The target was a transposase IS200-like domain-containing protein from Bacillaceae.

Target sequence: MARKLRPWYPGAIYHITARGNRRAPIFLGTHDYLRYLKILEDVRETYPFILHSYCLMTNHLHLQLETSEHHIQEIMKTIHSRYAKYLNLRLEVDGHVFQGRYGAKLILADEYFLEVSRYIHRNPLEANMVKNPADYPWSSYSSYVHQSKNPHIDQTKTLSYFSEPAHIKYREFVEEEVEAN

Starting binder sequence: DRARFRRMIRRLFRAAREAEDDDERFERVSAVFDIVEAIQLGDPRFSVEDVERMLDGLEEERRRRR

Predicted complex (target, then binder):
């Protein structure tokens, strides 16, 4: 069966995933992470979107992305083709950086929006890369915790689900350990 | 029910994270996202009840192995 078209409409919110071909790293040094984030900004100027959360792991990535007037396919193909071109040139190789196309899963329910946000921000902790998720430099989580400026994200929707002080309550939501067997 | 749906999602993520290696974990988490998307879109093959029954079985099996 041919790949099914993703539902899209203006304002649709997605959990976006991608990973390296044969699970190879897609970020090899600090400048690779910075280049991906720069490409996000450049593409947003042409194809506006809102990013609620992100996590750039060594060999895969997660975005929580809200579209507006442009199809998710236009946005993501442009981002990933530019990053792949950059990385291939940097490494002096040819071929596919990413394994297949990006994954995009629709987020409709508010509860799922929050659980995706928590999942994305906990990724470095669950992978044993940090002991505190706010210590990982390549996710949006530290910006939420410290209420620091991060030009890549808009915190408004995520924090709107919490009463004041919202950033503290969001931190508690993300960091709670309620997963007993 | 909203609380039930949220609990199901958290149980799915917990089960996926119990995979022994990172690549298997990534695949299981991807399957979680597929399941939740299917439920949200009304796919008749996926219900909260059916997923909960599967999770009940997985969690019972895990308790027996302790």
């Amino acid at each position: 069966m041919a790949r099914k078209l993703r539902p899209w409409y203006p304002g649709a919110i997605y959990h976006i995933t991608a990973r390296g071909n044969r699970r190879a790293p897609i970020f090899l040094g600090t400048h690779d992470y910075l280049r991906y984030l720069k490409i996000l900004e450049d593409v947003r100027e042409t194809y506006p979107f809102i990013l609620h959360s992100y996590c750039l792991m060594t060999n895969h990535l997660h975005l929580q992305l809200e579209t507006s007037e442009h199809h998710i396919q236009e946005i993501m193909k442009t981002i990933h083709s530019r990053y792949a071109k950059y990385l291939n040139l940097r490494l002096e190789v040819d071929g596919h950086v990413f394994q297949g196309r990006y994954g995009a899963k629709l987020i409709l329910a508010d509860e799922y929006f929050l659980e995706v946000s928590r999942y994305i921000h906990r990724n470095p902790l669950e992978a044993n890369m940090v002991k505190n998720p706010a210590d990982y430099p390549w996710s949006s989580y530290s910006s939420y915790v410290h209420q620091s400026k991060n030009p890549h994200i808009d915190q408004t929707k995520t924090l709107s689900y919490f009463s004041e002080p919202a950033h503290i309550k969001y931190r508690e939501f993300v960091e709670e350990e309620v997963e007993a067997n | 029910d909203r609380a039930r749906f949220r609990r199901m999602i958290r149980r799915l993520f917990r089960a996926a994270r119990e995979a022994e290696d990172d690549d298997e974990r990534f695949e299981r988490v991807s399957a979680v996202f597929d399941i939740v998307e299917a439920i949200q879109l009304g796919d008749p093959r996926f219900s909260v009840e059916d997923v909960e029954r599967m999770l009940d079985g997985l969690e019972e099996e895990r308790r027996r192995r302790r």

Every structure here was predicted and every effect computed by comparing those predictions; nothing was measured.

The first mutant changed leucine 41 to lysine in binder helix 2, where the leucine only grazed target Leu106. The predicted effect on binding was downward, so the starting design remained the running best. The mutant could not be placed on the target with confidence, leaving no contacts to explain the result.

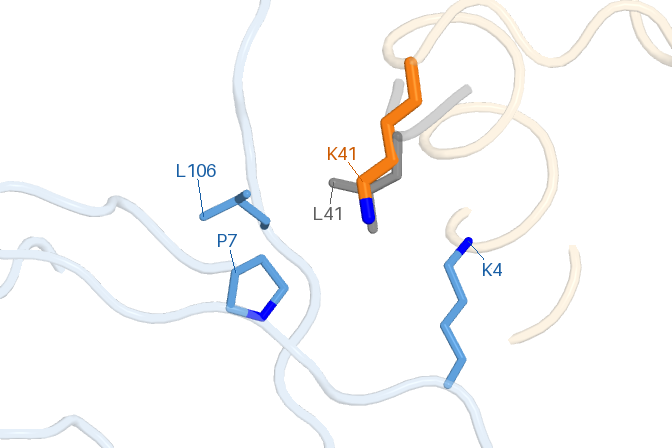
Leucine 41 to lysine, with the old side chain in gray, the new one in orange, and target Lys4, Pro7 and Leu106 in blue. These views use one predicted model apiece and draw its polar contacts as dashes; a bond that most other predictions lack is treated as absent in the text.

Aspartate 34 to glutamate lengthened a helix 2 side chain that formed a salt bridge with target Lys105. Against the target, this mutant was predicted to perform better than the running best, and it was carried forward. Glu34 made the same bridge, and its extra methylene may have let the charges meet more comfortably.

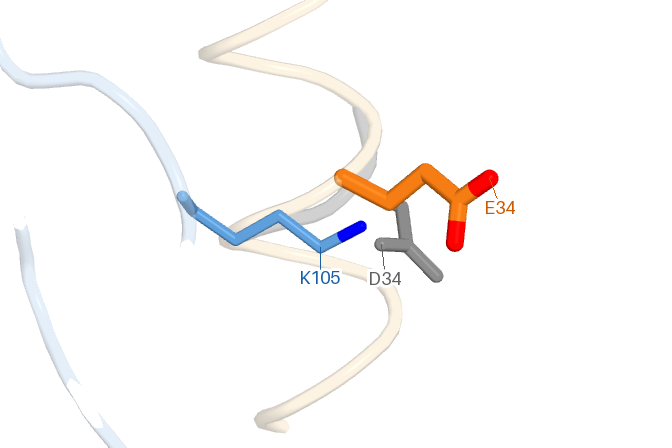
Aspartate 34 to glutamate, beside target Lys105.

Phenylalanine 5 to methionine in helix 1 was paired with arginine 45 to asparagine in a loop. Phe5 had brushed target Ala109 and Tyr112, while Arg45 had no lasting contact. After these mutations, the binder was expected to bind more loosely, and neither was kept. Neither new residue held a contact with the target. The ring's light touch may have mattered, but the two effects could not be separated.

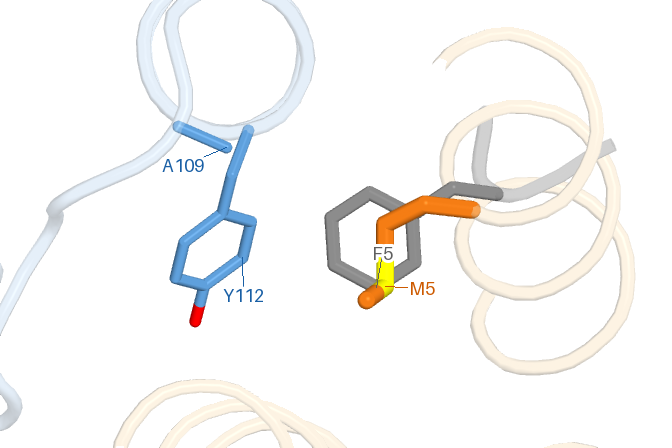
Phenylalanine 5 to methionine, near target Ala109 and Tyr112.

Glutamine 40 to leucine changed a helix 2 residue that hydrogen-bonded to the backbone of target Leu106, Leu108 and Ala109 and lay against Leu108 and Tyr112. Our model suggested that the mutation hindered recognition of the target, and it was dropped. Leu40 kept the packing, but its hydrocarbon side chain could not form hydrogen bonds. This stretch of target backbone probably needed a polar partner.

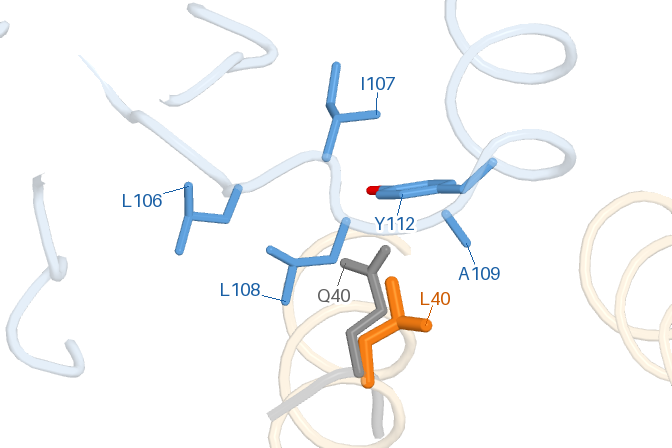
Glutamine 40 to leucine, with target Leu106, Leu108, Ala109 and Tyr112.

Aspartate 23 to glutamate altered a helix 2 residue that formed salt bridges with target Arg19 and Arg23. Predicted binding moved in neither direction to any clear degree, and the aspartate stayed. Glu23 bridged only to target Arg19, suggesting that the pairing with target Arg23 was dispensable while an acid remained here.

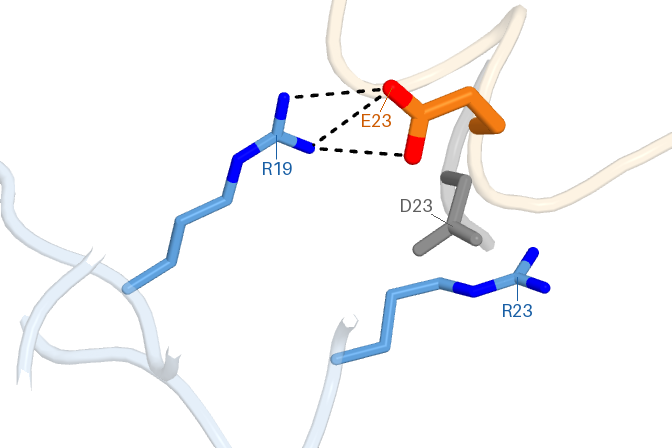
Aspartate 23 to glutamate, with target Arg19 and Arg23.

Phenylalanine 33 to serine replaced a helix 2 ring that rested against target His15, Lys105, Tyr112 and Tyr119. This mutant was predicted to perform far better than the running best and took its place. Ser33 touched only target Lys105, but binder Phe13 gained packing against target Tyr112, Glu115 and Val116. Binder Arg10 also lost its close approach to the like-charged target Arg118, although binder Arg17 gave up its salt bridge to target Glu126. The bulky ring may have kept helix 1 from settling, despite making contacts of its own.

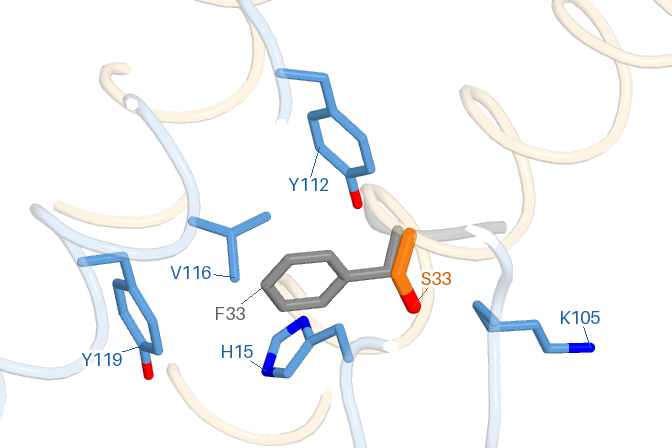
Phenylalanine 33 to serine, among target His15, Lys105, Tyr112, Val116 and Tyr119.

Arginine 17 to phenylalanine in helix 1 came with leucine 55 to isoleucine in helix 3. Arg17 had touched target Glu126 and sat near the positive charge of target Arg118, while Leu55 had no regular target partner. After both mutations, the modelled binder likely bound more loosely, and the pair was set aside. Phe17 lay against target Tyr119, Arg122, Asn123 and Glu126, and Ile55 stayed off the interface. Binder Asp23, however, lost hydrogen bonds to target Arg19 and Asn59, which may have outweighed the new packing. Either mutation could have been responsible.

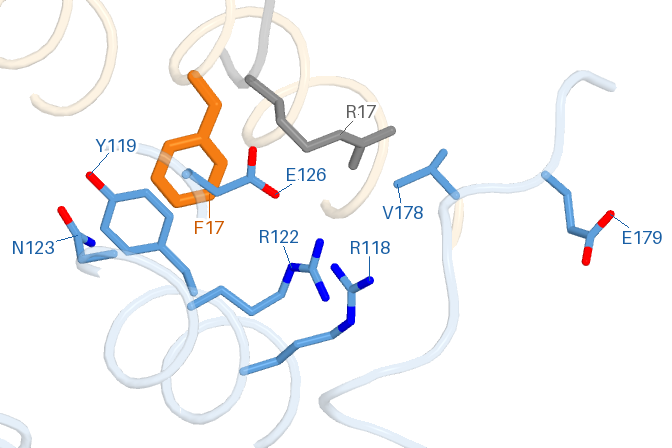
Arginine 17 to phenylalanine, with target Arg118, Tyr119, Arg122, Asn123 and Glu126.

Arginine 10 to valine was combined with phenylalanine 26 to isoleucine. Arg10, in helix 1, had formed a salt bridge with target Glu115, and Phe26, in helix 2, had covered the target's strands at Thr17, Ala18, Arg19, His60 and His62. Our model suggested that the pair greatly hindered recognition, and it was discarded. Val10 touched target Glu115 and Val178 but offered no charge, and Ile26 reached only target Arg19 and His60. Losing the bridge, the broad flat ring or both could account for the drop.

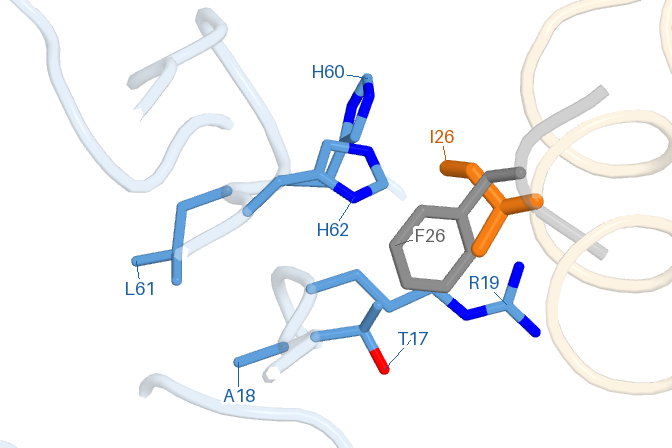
Phenylalanine 26 to isoleucine, against target Thr17, Ala18, Arg19, His60 and His62.

Aspartate 22 to glutamate extended a residue near the start of helix 2 that touched target Ala127. The computed direction for binding was downward, so Asp22 was retained. Glu22 instead lay against target His60 and hydrogen-bonded to it, while binder Ser33 gained hydrogen bonds to target His15 and Tyr112. These apparently useful contacts did not explain the decline.

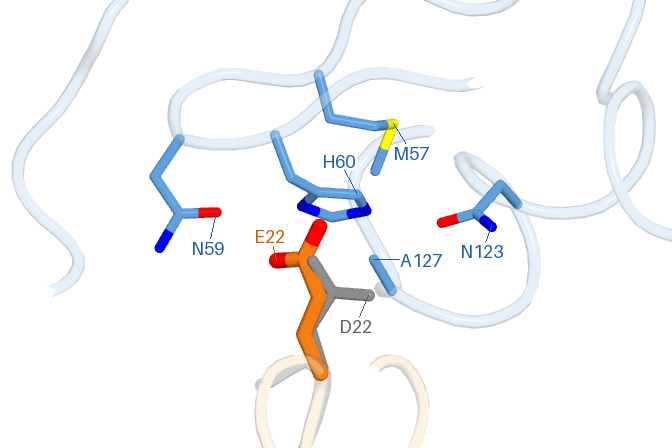
Aspartate 22 to glutamate, near target Asn59, His60 and Ala127.

Serine 30 to asparagine enlarged a helix 2 residue that only just reached target Thr17. Against the target, the mutant was predicted to perform on par with the running best, which stayed unchanged. Asn30 hydrogen-bonded to target Thr17, as did binder Ser33 to target His15 and Tyr112. Meanwhile target Lys105 lost its packing with binder Glu34 and its salt bridge with binder Glu37, so gains and losses may have cancelled.

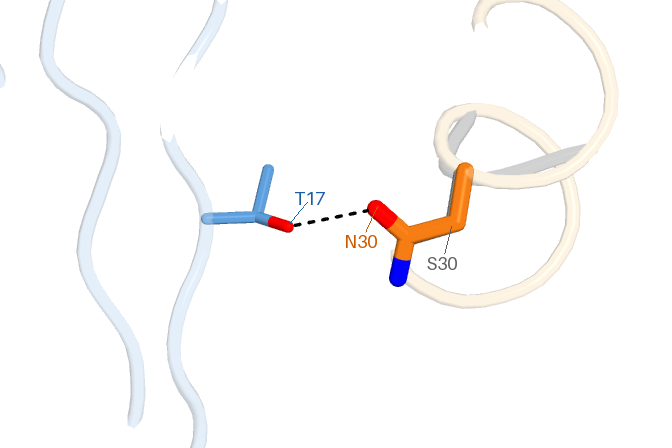
Serine 30 to asparagine, beside target Thr17.

Phenylalanine 26 to tryptophan enlarged the ring lying across target Thr17, Ala18, Arg19, His60 and His62. After this mutation, the binder was expected to bind far more loosely, and Phe26 stayed. Trp26 kept those partners except His62, but the binder shifted on the target and its Asp23 lost a backbone hydrogen bond to target Arg19. Together with the isoleucine-containing mutant, this suggested a site closely matched to the size and shape of phenylalanine.

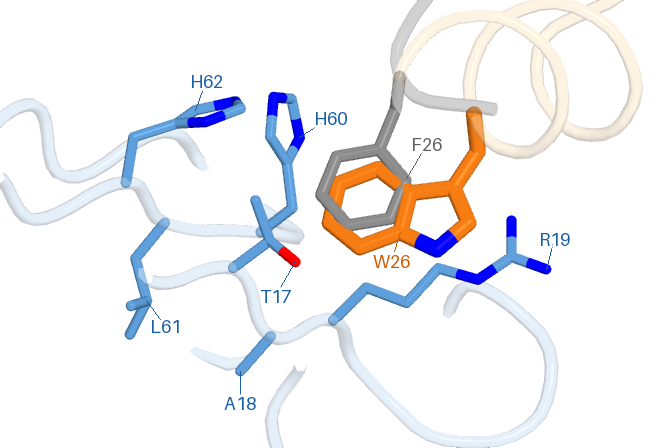
Phenylalanine 26 to tryptophan, against target Thr17, Ala18, Arg19, His60 and His62.

Phenylalanine 13 to tyrosine and arginine 14 to histidine changed neighbors in helix 1. Phe13 had nestled among target Tyr112, Glu115, Val116 and Tyr119, and Arg14 had touched target Ala180. Our model suggested poorer recognition of the target, and neither mutation was kept. Tyr13 retained only target Glu115 and Tyr119, and His14 found no consistent partner. The added hydroxyl may have been hard to bury near target Val116, though the change at position 14 could also have contributed.

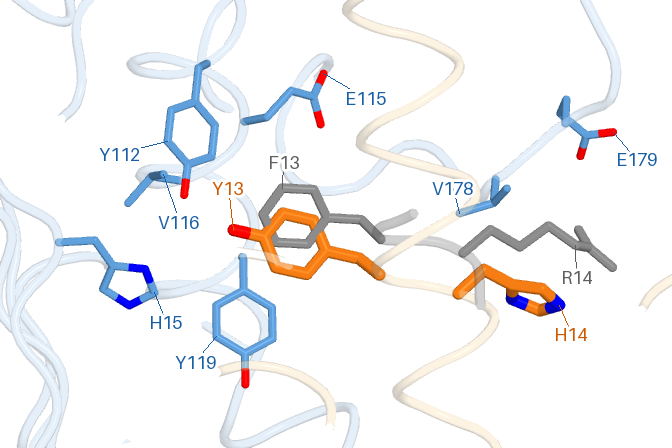
Phenylalanine 13 to tyrosine and arginine 14 to histidine, with target Tyr112, Glu115, Val116, Tyr119 and Glu179.

Arginine 25 to lysine altered a helix 2 residue that leaned on target Tyr119 and Glu126 and hydrogen-bonded to the latter's backbone. Predicted binding went sharply downward, and the arginine was retained. Lys25 had no stable hold on the target, and the binder changed position. Since the charge was conserved, this design probably depended on arginine's reach or its flat, hydrogen-bonding guanidinium group.

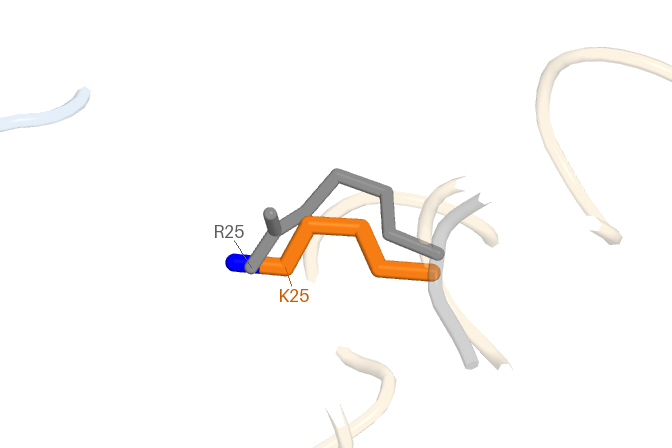
Arginine 25 to lysine, with the old binder laid onto the new pose and no target residue close enough to draw.

Isoleucine 9 to tyrosine was tried with arginine 25 to histidine. Ile9, in helix 1, had sat against target Tyr112 and Glu115, while Arg25 held target Tyr119 and Glu126. This mutant was predicted to perform far worse than the running best and was dropped. Tyr9 kept isoleucine's partners and added target Glu111, but His25 disengaged and the binder again shifted. The resemblance to the lysine mutant pointed to the loss of Arg25, without clearing the bulkier Tyr9.

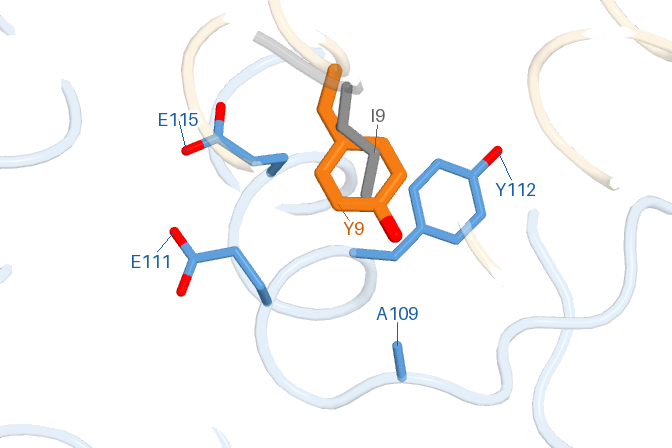
Isoleucine 9 to tyrosine, with target Ala109, Glu111, Tyr112 and Glu115.

Arginine 17 to phenylalanine returned, now with valine 29 to glycine in helix 2. Arg17 had touched target Glu126 close to target Arg118, and Val29 had rested on target Tyr119. After these mutations, the binder was expected to bind tighter, and it became the running best. Phe17 packed against target Tyr119, Arg122 and Glu126, while Gly29 scarcely reached that tyrosine and binder Arg25 no longer leaned on it. Phe17 had fared worse alongside Val29 and Ile55, so removing the valine may have made room for the ring to settle around target Tyr119. Neither mutation was tested alone.

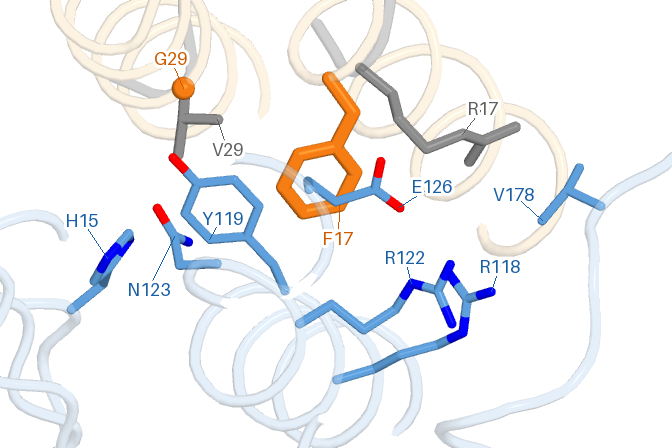
Arginine 17 to phenylalanine and valine 29 to glycine, with target Arg118, Tyr119, Arg122 and Glu126.

Arginine 25 to lysine was then repeated on the new running best, where Arg25 lay against target Glu126. Our model suggested that recognition was essentially unaffected, and the arginine stayed. Lys25 only skimmed target Tyr119 and Glu126. The once costly mutation was probably tolerated because Arg25 had already lost its backbone hydrogen bond and binder Phe17 now covered that part of the target.

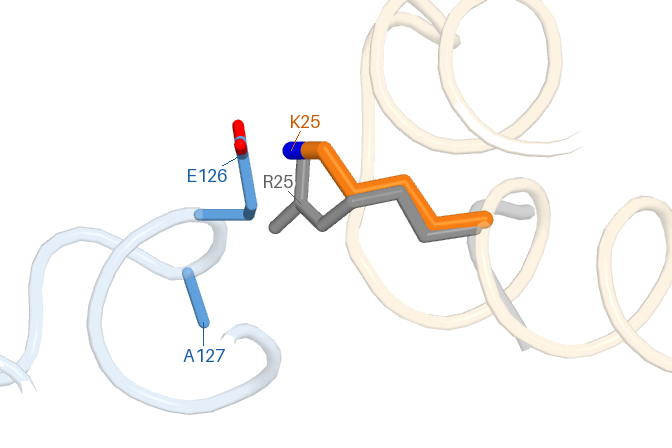
Arginine 25 to lysine, near target Glu126 and Ala127.

Phenylalanine 17 to threonine was paired with valine 36 to tyrosine. Phe17 had covered target Tyr119, Arg122 and Glu126, and Val36, in helix 2, had touched target Tyr112. The predicted effect on binding was steeply downward, and both were rejected. Thr17 kept target Tyr119 and Glu126 but lost Arg122. Tyr36 still touched target Tyr112 and hydrogen-bonded to the backbone of target Leu108 and Ala109, while binder Gln40 lost its bonds to target Leu106 and Leu108. Reduced packing at position 17, displacement of the glutamine or both may have been the cause.

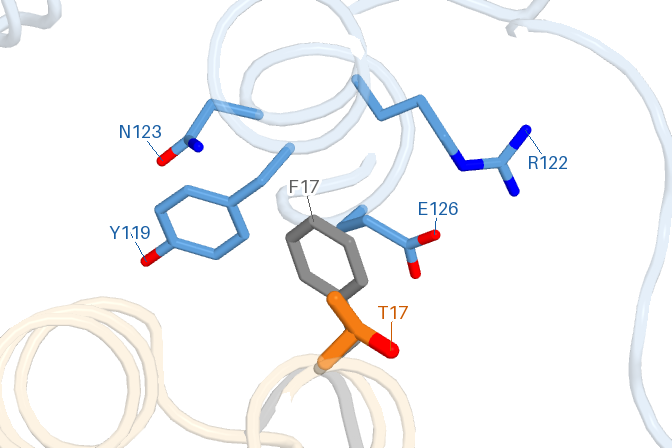
Phenylalanine 17 to threonine, with target Tyr119, Arg122, Asn123 and Glu126.

The best design overall carried aspartate 34 to glutamate, phenylalanine 33 to serine, arginine 17 to phenylalanine and valine 29 to glycine. It was predicted to bind far better than the starting design, through a confidently modelled interface.

Final binder sequence: DRARFRRMIRRLFRAAFEAEDDDERFERGSAVSEIVEAIQLGDPRFSVEDVERMLDGLEEERRRRR

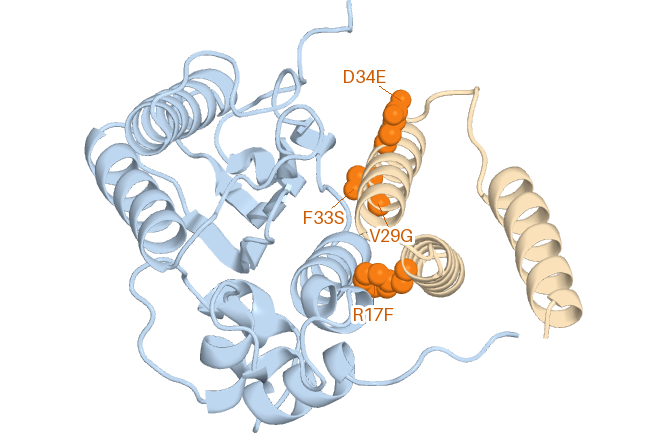
The whole final complex, with the target in pale blue, the binder in pale orange and the side chains that differ from the start as orange spheres.

The predictions favored a binder anchored by well-fitted phenylalanines: Phe13 against the target helix at Tyr112, Glu115 and Tyr119, Phe26 across the target strands at Thr17, Arg19, His60 and His62, and Phe17, when accompanied by Gly29, at target Tyr119, Arg122 and Glu126. They also favored a small side chain at binder position 33, where serine gave the largest gain and ultimately hydrogen-bonded to target His15 and Tyr112.

Around this core, the favored design had Gln40 hydrogen-bonding to the backbone of target Leu106, Leu108 and Ala109, an acid at position 23 facing target Arg19, and arginines at positions 2, 6 and 10 facing target Glu111 and Glu115. Glutamate was preferred to aspartate at binder position 34, although its salt bridge was absent from the final model. Binder Arg25 mattered greatly until Phe17 and Gly29 were present.

The predictions argued against tryptophan at binder position 26, leucine at 40, lysine at 41 and glutamate at 22. Less certainly, because the mutations came in pairs, they also disfavored isoleucine at 26 and tyrosine at 13 or 36. Added contacts alone were a poor guide, since a new side chain often disturbed contacts elsewhere along the helices.